# Refining a nanobody against a DUF1330 domain-containing protein

The target was a DUF1330 domain-containing protein from Pseudomonadota: MTAFFVSRIKVKDPAKMQDYAAATGPTIAGHKGALVLRGRAVQTLIGEDAGLHMTSVVQFPDIEALTAWFNSPEYQQHAGLRDEAGDMQFVVYQDPSA

The starting nanobody, numbered sequentially rather than by an antibody scheme, was: QLQLVESGGGLVQAGGSLRLSCTASGRLLGAGWFRQGPGKEREFVASITASGSSTYYADSVKGRFTISRDNAKNTLYLQMNSLKSEDTAVYYCAKLDFFFFIGGKATDSDADVWGKGTRVTVSS

Computed backbone of the complex, before any changes:
Amino acid sequence: MTAFFVSRIKVKDPAKMQDYAAATGPTIAGHKGALVLRGRAVQTLIGEDAGLHMTSVVQFPDIEALTAWFNSPEYQQHAGLRDEAGDMQFVVYQDPSA
Amino acid sequence: QLQLVESGGGLVQAGGSLRLSCTASGRLLGAGWFRQGPGKEREFVASITASGSSTYYADSVKGRFTISRDNAKNTLYLQMNSLKSEDTAVYYCAKLDFFFFIGGKATDSDADVWGKGTRVTVSS
């Protein structure tokens, strides 16, 4: 059952953000993940204003693969760079029909 | 406001080499080269992160082209070796956002700023 996370990213340091993305992108692919959508917040149609941020949707074969990726040493070694690059929230989703 | 100016294009024989330069009017973050051949859509060639820590190449140019940068001069380079007639195109420098570096195929939507292009013609 596929799982994905949706990111909400407020960039603090654009150069470090690119270094983080370049370092961690291969780790996503290494756990069979794929970037499926990306965007920049442009407006809030309903509800509380989300503010300006960037988003990405990264899909994995299942929640076990996603969790293994996030907890992996090859990803987690970049957590310091991640925190310097931006303020990030990753929320994990799964098909509700399960 | 950021301006990108390419130079170094020209006519070259097949098997030859050229070096393209792209000078930015200010801080150039992650950046790349794209090209548009006659009657074709613009396609990705190569990219490099802001620090120069990672580079990526299209399969068609791997082993022949090398992207590099000199951040003190706000300049991006493309060394093109073993040129082929299919490399004939207008080459564009572009500033890239971080989404390109997460993965996926580079598209025009990954570029914030474009140069005006420099023409490369490879003759047989």
């Amino acid at each position: 059952m596929t799982a994905f996370f949706v990111s909400r990213i407020k960039v603090k340091d654009p150069a470090k953000m690119q270094d983080y993305a370049a370092a961690t992108g291969p780790t996503i692919a290494g756990h069979k993940g794929a970037l499926v959508l990306r965007g920049r917040a442009v407006q809030t149609l309903i509800g509380e204003d989300a503010g300006l941020h960037m988003t990405s949707v990264v899909q994995f074969p299942d929640i076990e693969a996603l969790t293994a990726w996030f907890n992996s040493p090859e990803y987690q070694q970049h957590a310091g760079l991640r925190d310097e690059a931006g303020d990030m929230q990753f929320v994990v989703y799964q098909d509700p029909s399960a | 406001q950021l301006q990108l100016v390419e130079s170094g294009g020209g006519l070259v024989q097949a098997g030859g080499s050229l070096r393209l330069s792209c000078t930015a009017s200010g801080r150039l973050l992650g950046a790349g080269w794209f090209r548009q051949g006659p009657g074709k859509e613009r396609e990705f060639v190569a990219s490099i992160t802001a620090s120069g820590s990672s580079t990526y190449y299209a399969d068609s140019v791997k082993g022949r082209f090398t992207i590099s940068r000199d951040n003190a001069k706000n300049t991006l380079y493309l060394q093109m070796n073993s040129l082929k007639s299919e490399d004939t195109a207008v080459y564009y420098c572009a500033k890239l956002d971080f989404f390109f570096f997460i993965g996926g195929k580079a598209t025009d939507s990954d570029a914030d700023v474009w140069g005006k292009g420099t023409r490369v013609t490879v003759s047989s």

All structures and outcomes here came from computational predictions of the binding interface, not from measurements.

## Step 1: G30S

G30S worsened the predicted affinity for the target. The backbone of binder G30 had hydrogen-bonded to target Q18, whereas the serine variant could not be placed reliably on the target. Glycine fits tight spaces and unusual backbone angles, so even a small side chain may have been too much here.

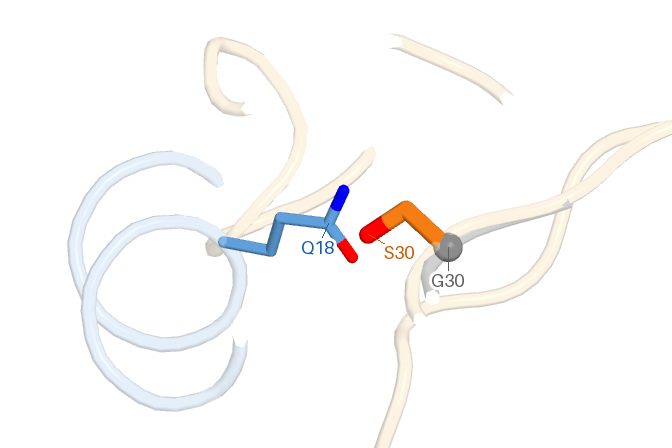
G30S laid onto the earlier pose, with the old residue in gray, the new side chain in orange and target Q18 in blue. Throughout, dashed lines are the polar contacts of just the one model drawn; the description keeps to bonds found in a majority of the models.

## Step 2: L29S+D110Y

The binder with L29S+D110Y was expected to bind less tightly than the current lead, still the starting design. Binder L29 had rested against target P14, and binder D110 had formed a salt bridge with target R38. No dependable binding pose emerged, and losing either the hydrophobic contact or the charge could have been responsible.

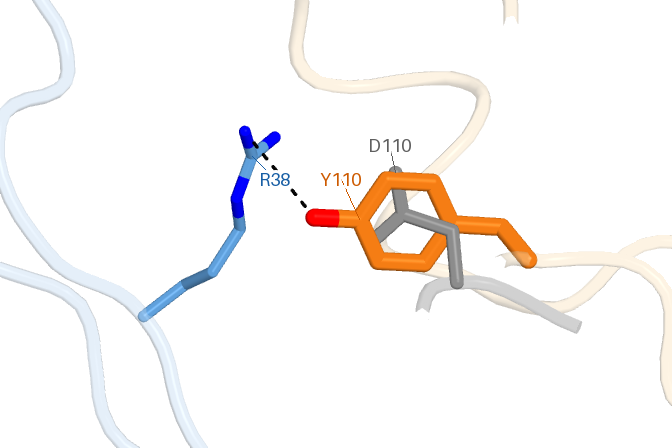
D110Y beside target R38.

## Step 3: F98A

For F98A, the prediction was poorer binding. Binder F98 had nestled among target I9, M17, Q18 and M54, a largely hydrophobic patch. The variant's placement was uncertain, but alanine's methyl group probably could not fill the space left by the ring.

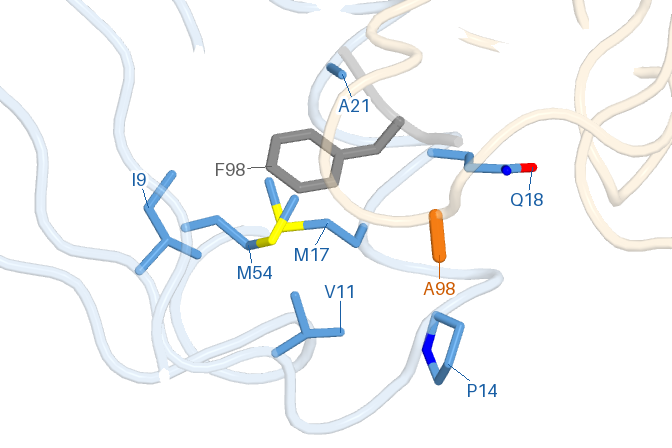
F98A laid onto the earlier pose, among target residues including I9, M17, Q18 and M54.

## Step 4: S54A

The S54A variant's modelled binding roughly matched that of the current lead, which was kept. Serine and alanine both merely grazed target A22, suggesting that the hydroxyl contributed little at this edge of the interface.

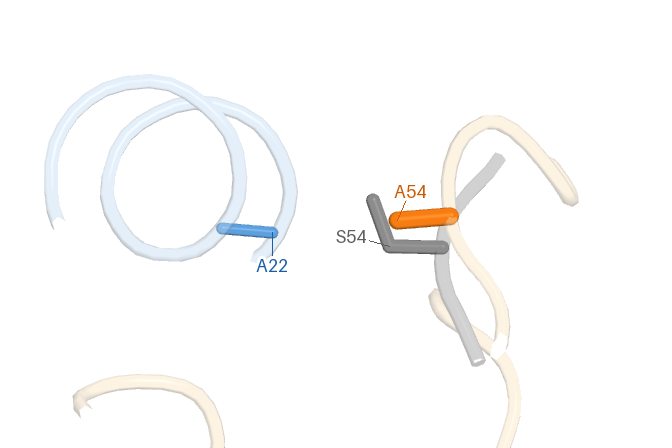
S54A near target A22.

## Step 5: F99W+G103D

With F99W+G103D installed, the nanobody was predicted to be a better binder, and it became the current lead. Binder F99 had lain against target R38, G39, M54 and T55. Tryptophan covered R38, G39, R40 and M54 and hydrogen-bonded to the T55 backbone. Its indole offers a broader surface than phenylalanine, plus an NH donor suited to a strand's backbone carbonyl.

Binder position 103 lost a faint contact with target L35, and binder F98 stopped packing against target Q18. Tryptophan therefore seemed the likelier source of the gain, although neither replacement was tested alone.

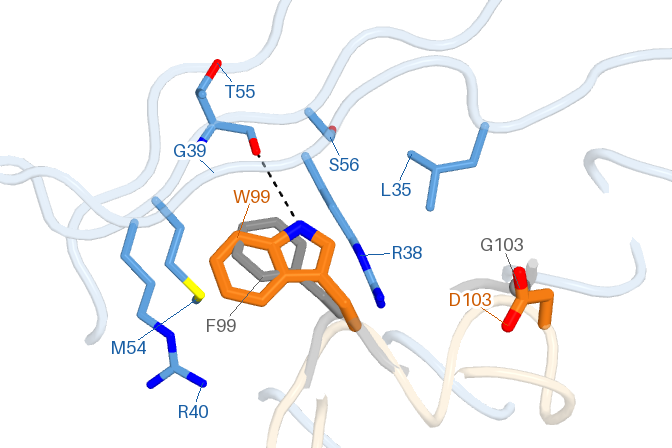
F99W+G103D with target L35, R38, G39, R40, M54, T55 and S56.

## Step 6: A50R+L96E

A50R+L96E sharply worsened the predicted affinity. Binder A50 had sat against target A15, and the backbone of binder L96 had hydrogen-bonded to target Q18. The variant had no trustworthy pose. Either new charge may have been hard to accommodate so close to the target helix.

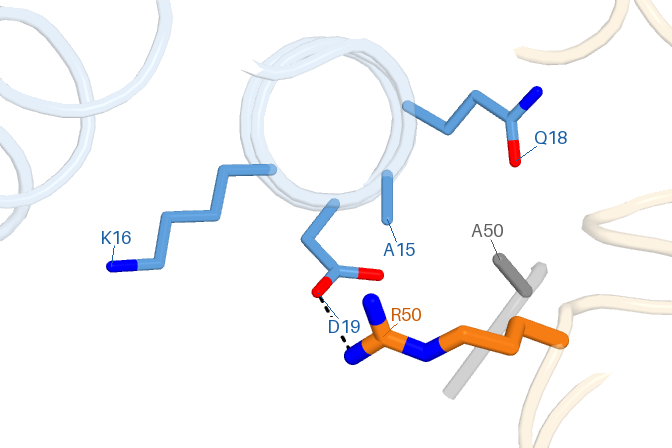
A50R near target A15, K16, Q18 and D19.

## Step 7: W99L

The binder with W99L was expected to bind less tightly than the current lead. Binder W99 had spanned target R38, G39, R40 and M54 while bonding to the T55 backbone. Leucine is hydrophobic but has neither a flat ring nor a side-chain donor, which may explain why no convincing complex emerged.

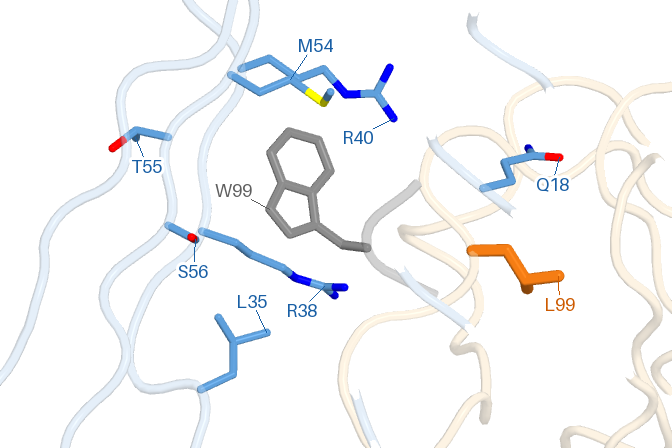
W99L laid onto the earlier pose, with target residues including R38, R40, M54 and T55.

## Step 8: W99D

For W99D, the computed verdict was poorer binding. An acid might seem a natural partner for target R38 and R40, yet the variant could not be positioned with confidence. As with leucine, the loss of tryptophan's broad surface probably mattered, and a complementary charge did not make up for it.

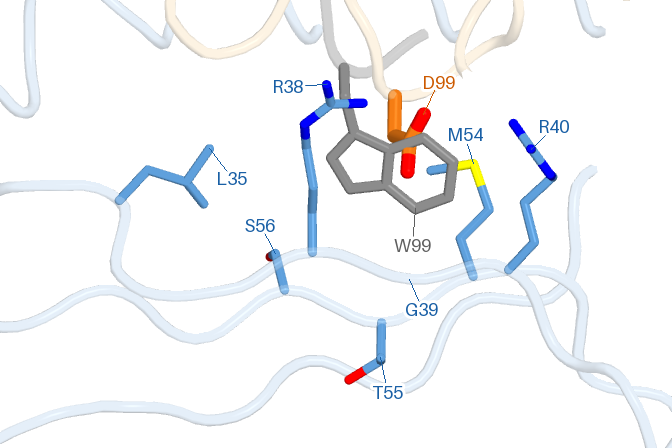
W99D among target residues including R38, R40, M54 and T55.

## Step 9: D97E

The D97E variant outperformed the current lead in predicted binding and took its place. Binder D97 already had a salt bridge with target R40, and glutamate kept it while also packing against that arginine. Nearby, binder F98 gained packing with target I9 and Q18, as did binder W99 with target L35. The extra methylene may have let the charges pair while the loop settled more snugly.

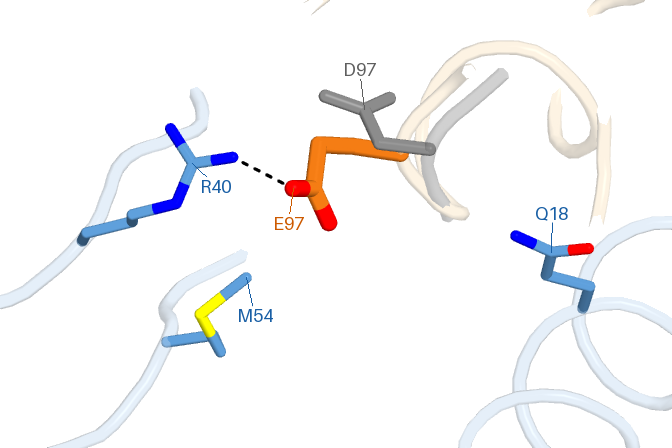
D97E with target Q18, R40 and M54.

## Step 10: R27Y+S54E

With R27Y+S54E installed, the nanobody was predicted to be a far weaker binder. Binder R27 and S54 had only brushed target A15 and A22, respectively, and neither new residue kept a stable contact.

The larger losses lay elsewhere: the hydrogen bonds from the binder A50 backbone to target Q18 and from binder S53 to target D19, and the packing of binder F98 against target A21. Since position 54 had tolerated alanine, a new negative charge near target D19 was one possible cause, but R27Y could not be excluded.

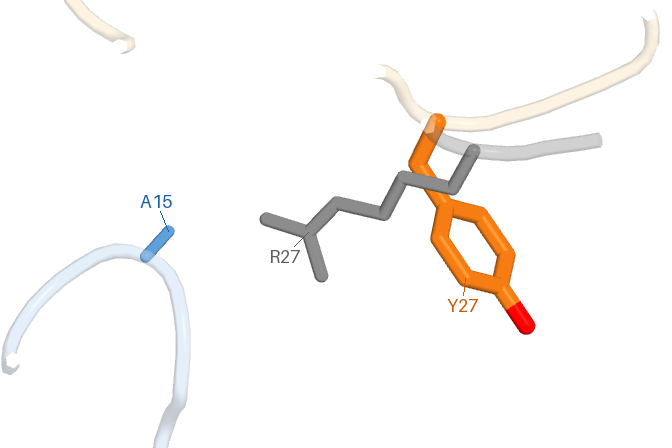
R27Y near target A15.

## Step 11: W99S+F101L

W99S+F101L gave a binder modelled as much looser than the current lead, with no reliable pose. Binder W99 had covered target L35, R38, G39 and M54 and hydrogen-bonded to S56 and the T55 backbone. Binder F101 had leaned on target Q18 and A22. Removing both rings probably weakened the hold on strands and helix together, though their shares could not be separated.

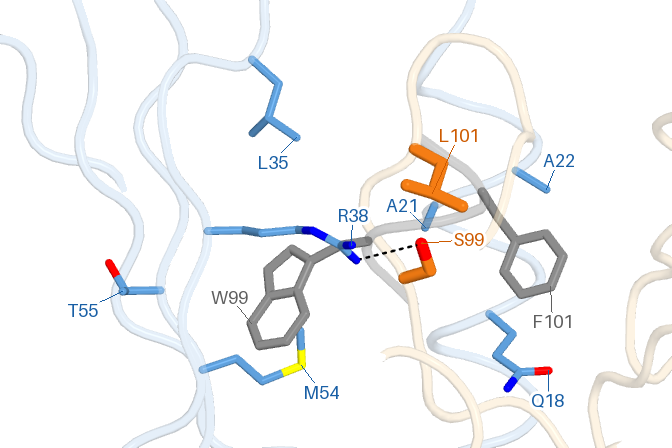
W99S+F101L with target Q18, A21, A22, L35, R38, M54 and T55.

## Step 12: A111V

A111V greatly worsened the predicted affinity and left the pose uncertain. Binder A111 had made no consistent contact with the target, so the contacts did not explain this result. The branched valine may have disturbed the shape of the binder's own loop.

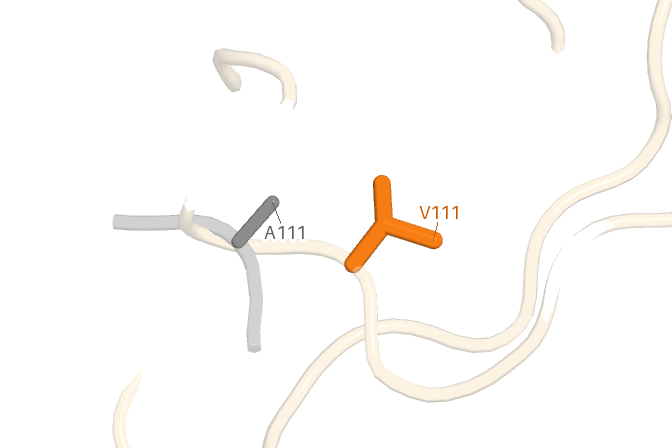
A111V, with no target residue near enough to be drawn.

## Step 13: R27G+D110E

The binder with R27G+D110E was expected to bind more weakly than the current lead. Binder E110 still touched target R38 but lacked aspartate's salt bridge. Binder position 27 lost its glancing contact with target A15, and binder W99 no longer packed against target L35. Lengthening an acid had helped at position 97 but may have spoiled the geometry here, although R27G could also have contributed.

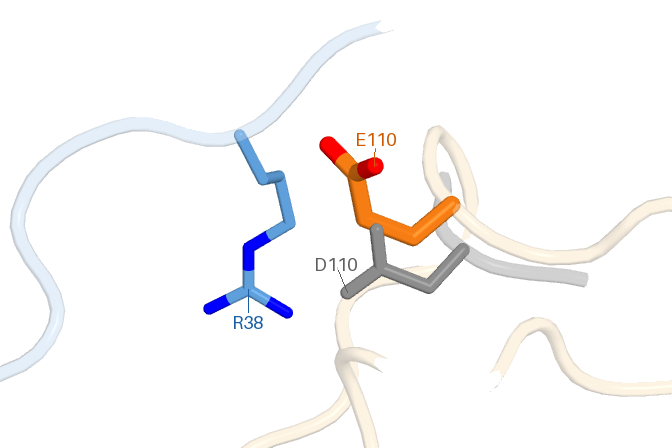
D110E beside target R38.

## Step 14: G30S+A50L

For G30S+A50L, the prediction was much poorer binding. The backbones of binder G30 and A50 had both hydrogen-bonded to target Q18, with A50 also touching target A15. The variant could not be placed reliably. G30S had already been unfavorable alone, so this step did not establish whether leucine itself was tolerated.

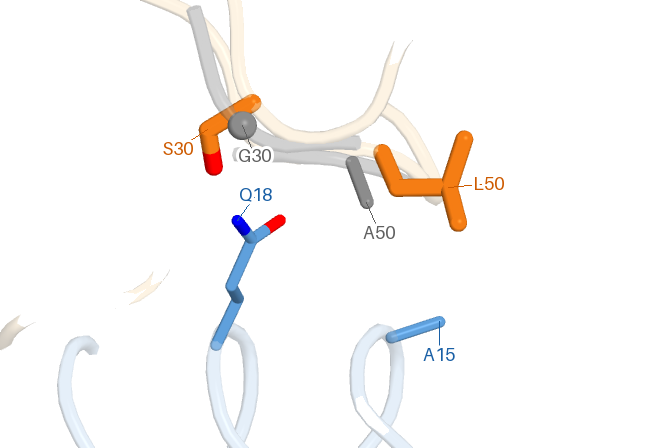
G30S+A50L near target A15 and Q18.

## Step 15: T49S+W99L

The T49S+W99L variant fell far short of the current lead in modelled binding, and its pose was unresolved. Binder T49 had only skimmed target Q18, D19 and A22, whereas binder W99 had supplied broad packing and hydrogen bonds on the strands. Losing the indole probably hurt, as in step 7, and T49S may have added to the cost.

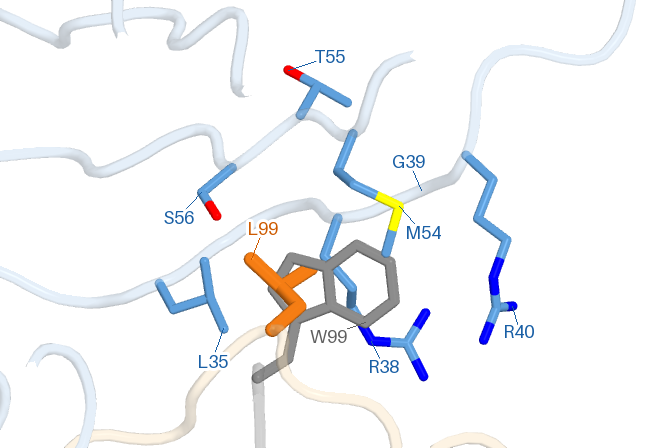
W99L laid onto the earlier pose, with target residues including L35, R38, M54, T55 and S56.

## Step 16: T49A

With T49A installed, the nanobody was predicted to be an inferior binder. Of threonine's light contacts, alanine kept only the one with target D19. The binder S51 backbone gained a hydrogen bond to D19, but binder A50 and S53 lost theirs to target Q18 and D19, and binder E97 lost its packing against target R40. Threonine thus seemed to help position its neighbors.

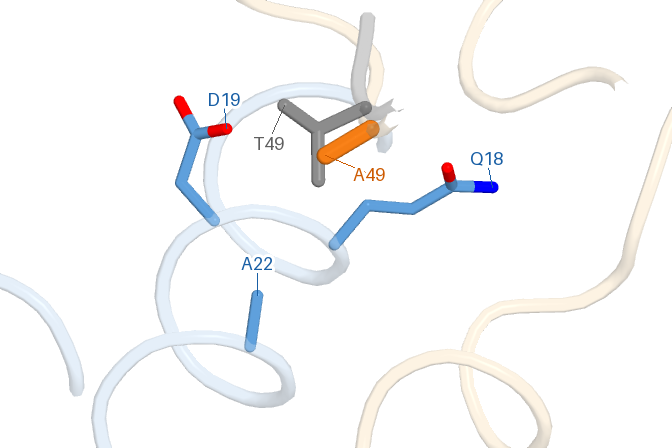
T49A near target Q18, D19 and A22.

## Step 17: S53H+S109L

S53H+S109L gave a binder computed to be looser than the current lead. Binder S53 had hydrogen-bonded to target D19, which the bulkier histidine scarcely contacted. Binder position 109, previously without a stable contact, gained a backbone hydrogen bond to target R40. That apparently did not offset the losses, which included the packing of binder L29, F98 and W99 against target A15, A21 and L35, respectively.

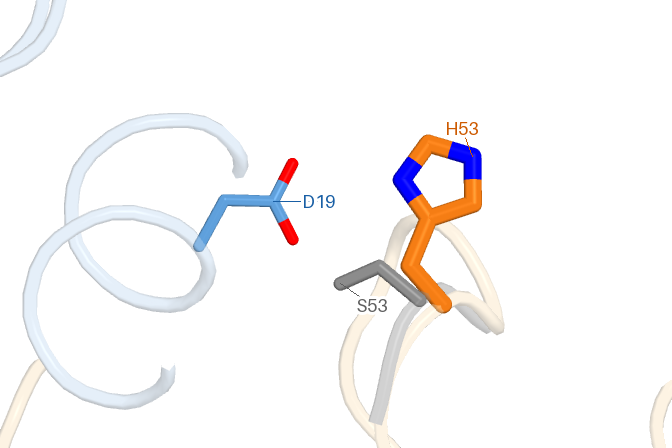
S53H beside target D19.

## Step 18: A50M+F100Y

A50M+F100Y improved the predicted affinity, and the variant became the current lead. Binder M50 kept alanine's contact with target A15 and its backbone bond to target Q18 while also reaching target P14. Binder T49 now packed against Q18, although binder L29 gave up its packing with P14 and A15.

Neither aromatic at binder position 100 engaged the target consistently. Methionine's flexible, nonpolar chain therefore offered the more direct explanation, but no variant isolated it.

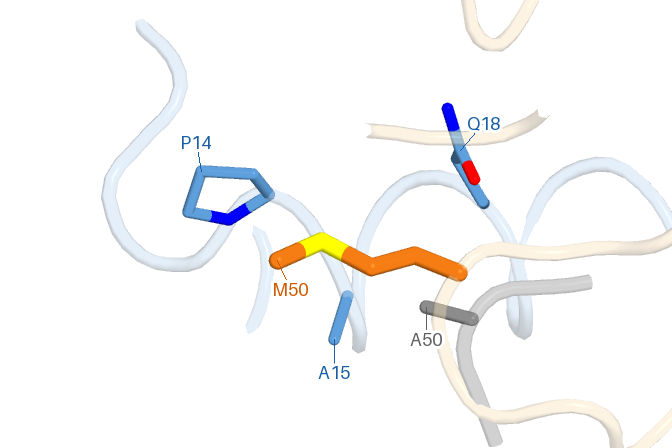
A50M with target P14, A15 and Q18.

## The best design and what the target favored

The best design carried A50M+D97E+F99W+F100Y+G103D. It was predicted to bind far better than the start, with moderate confidence in its modelled interface.

Its sequence was: QLQLVESGGGLVQAGGSLRLSCTASGRLLGAGWFRQGPGKEREFVASITMSGSSTYYADSVKGRFTISRDNAKNTLYLQMNSLKSEDTAVYYCAKLEFWYFIDGKATDSDADVWGKGTRVTVSS

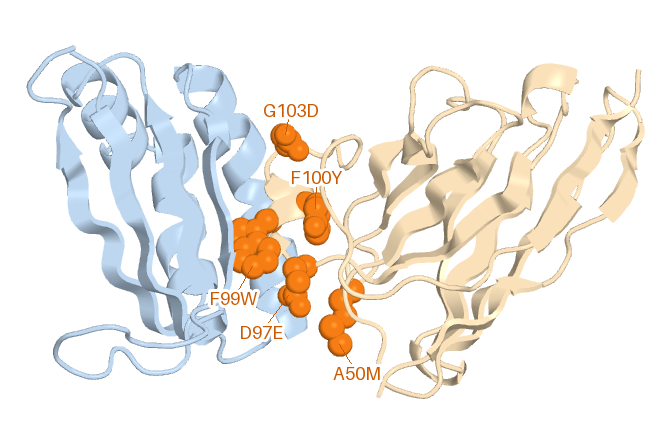
The whole final complex, with the target in pale blue, the binder in pale orange and side chains that differ from the start as orange spheres.

The predictions favored an aromatic core in the binder's long loop. F98 filled the hydrophobic patch around target I9, M17 and M54, while W99 covered the strands and hydrogen-bonded to target T55 and S56. Binder F101 and I102 extended the nonpolar contact toward target A21, A22 and L35. Beside this core, the favored acids were glutamate at binder 97 for target R40 and, less certainly, aspartate at binder 110 for target R38.

Along the target helix, the predictions favored keeping the backbone bonds from binder positions 30, 50 and 96 to target Q18, and the small hydroxyl side chains of binder S51 and S53 against target D19. Glycine at binder 30, threonine at 49 and probably methionine at 50 suited this surface. They disfavored shrinking binder F98 or W99, enlarging G30 or A111 and, on the evidence of paired replacements only, adding charges at binder positions 50, 54 or 96.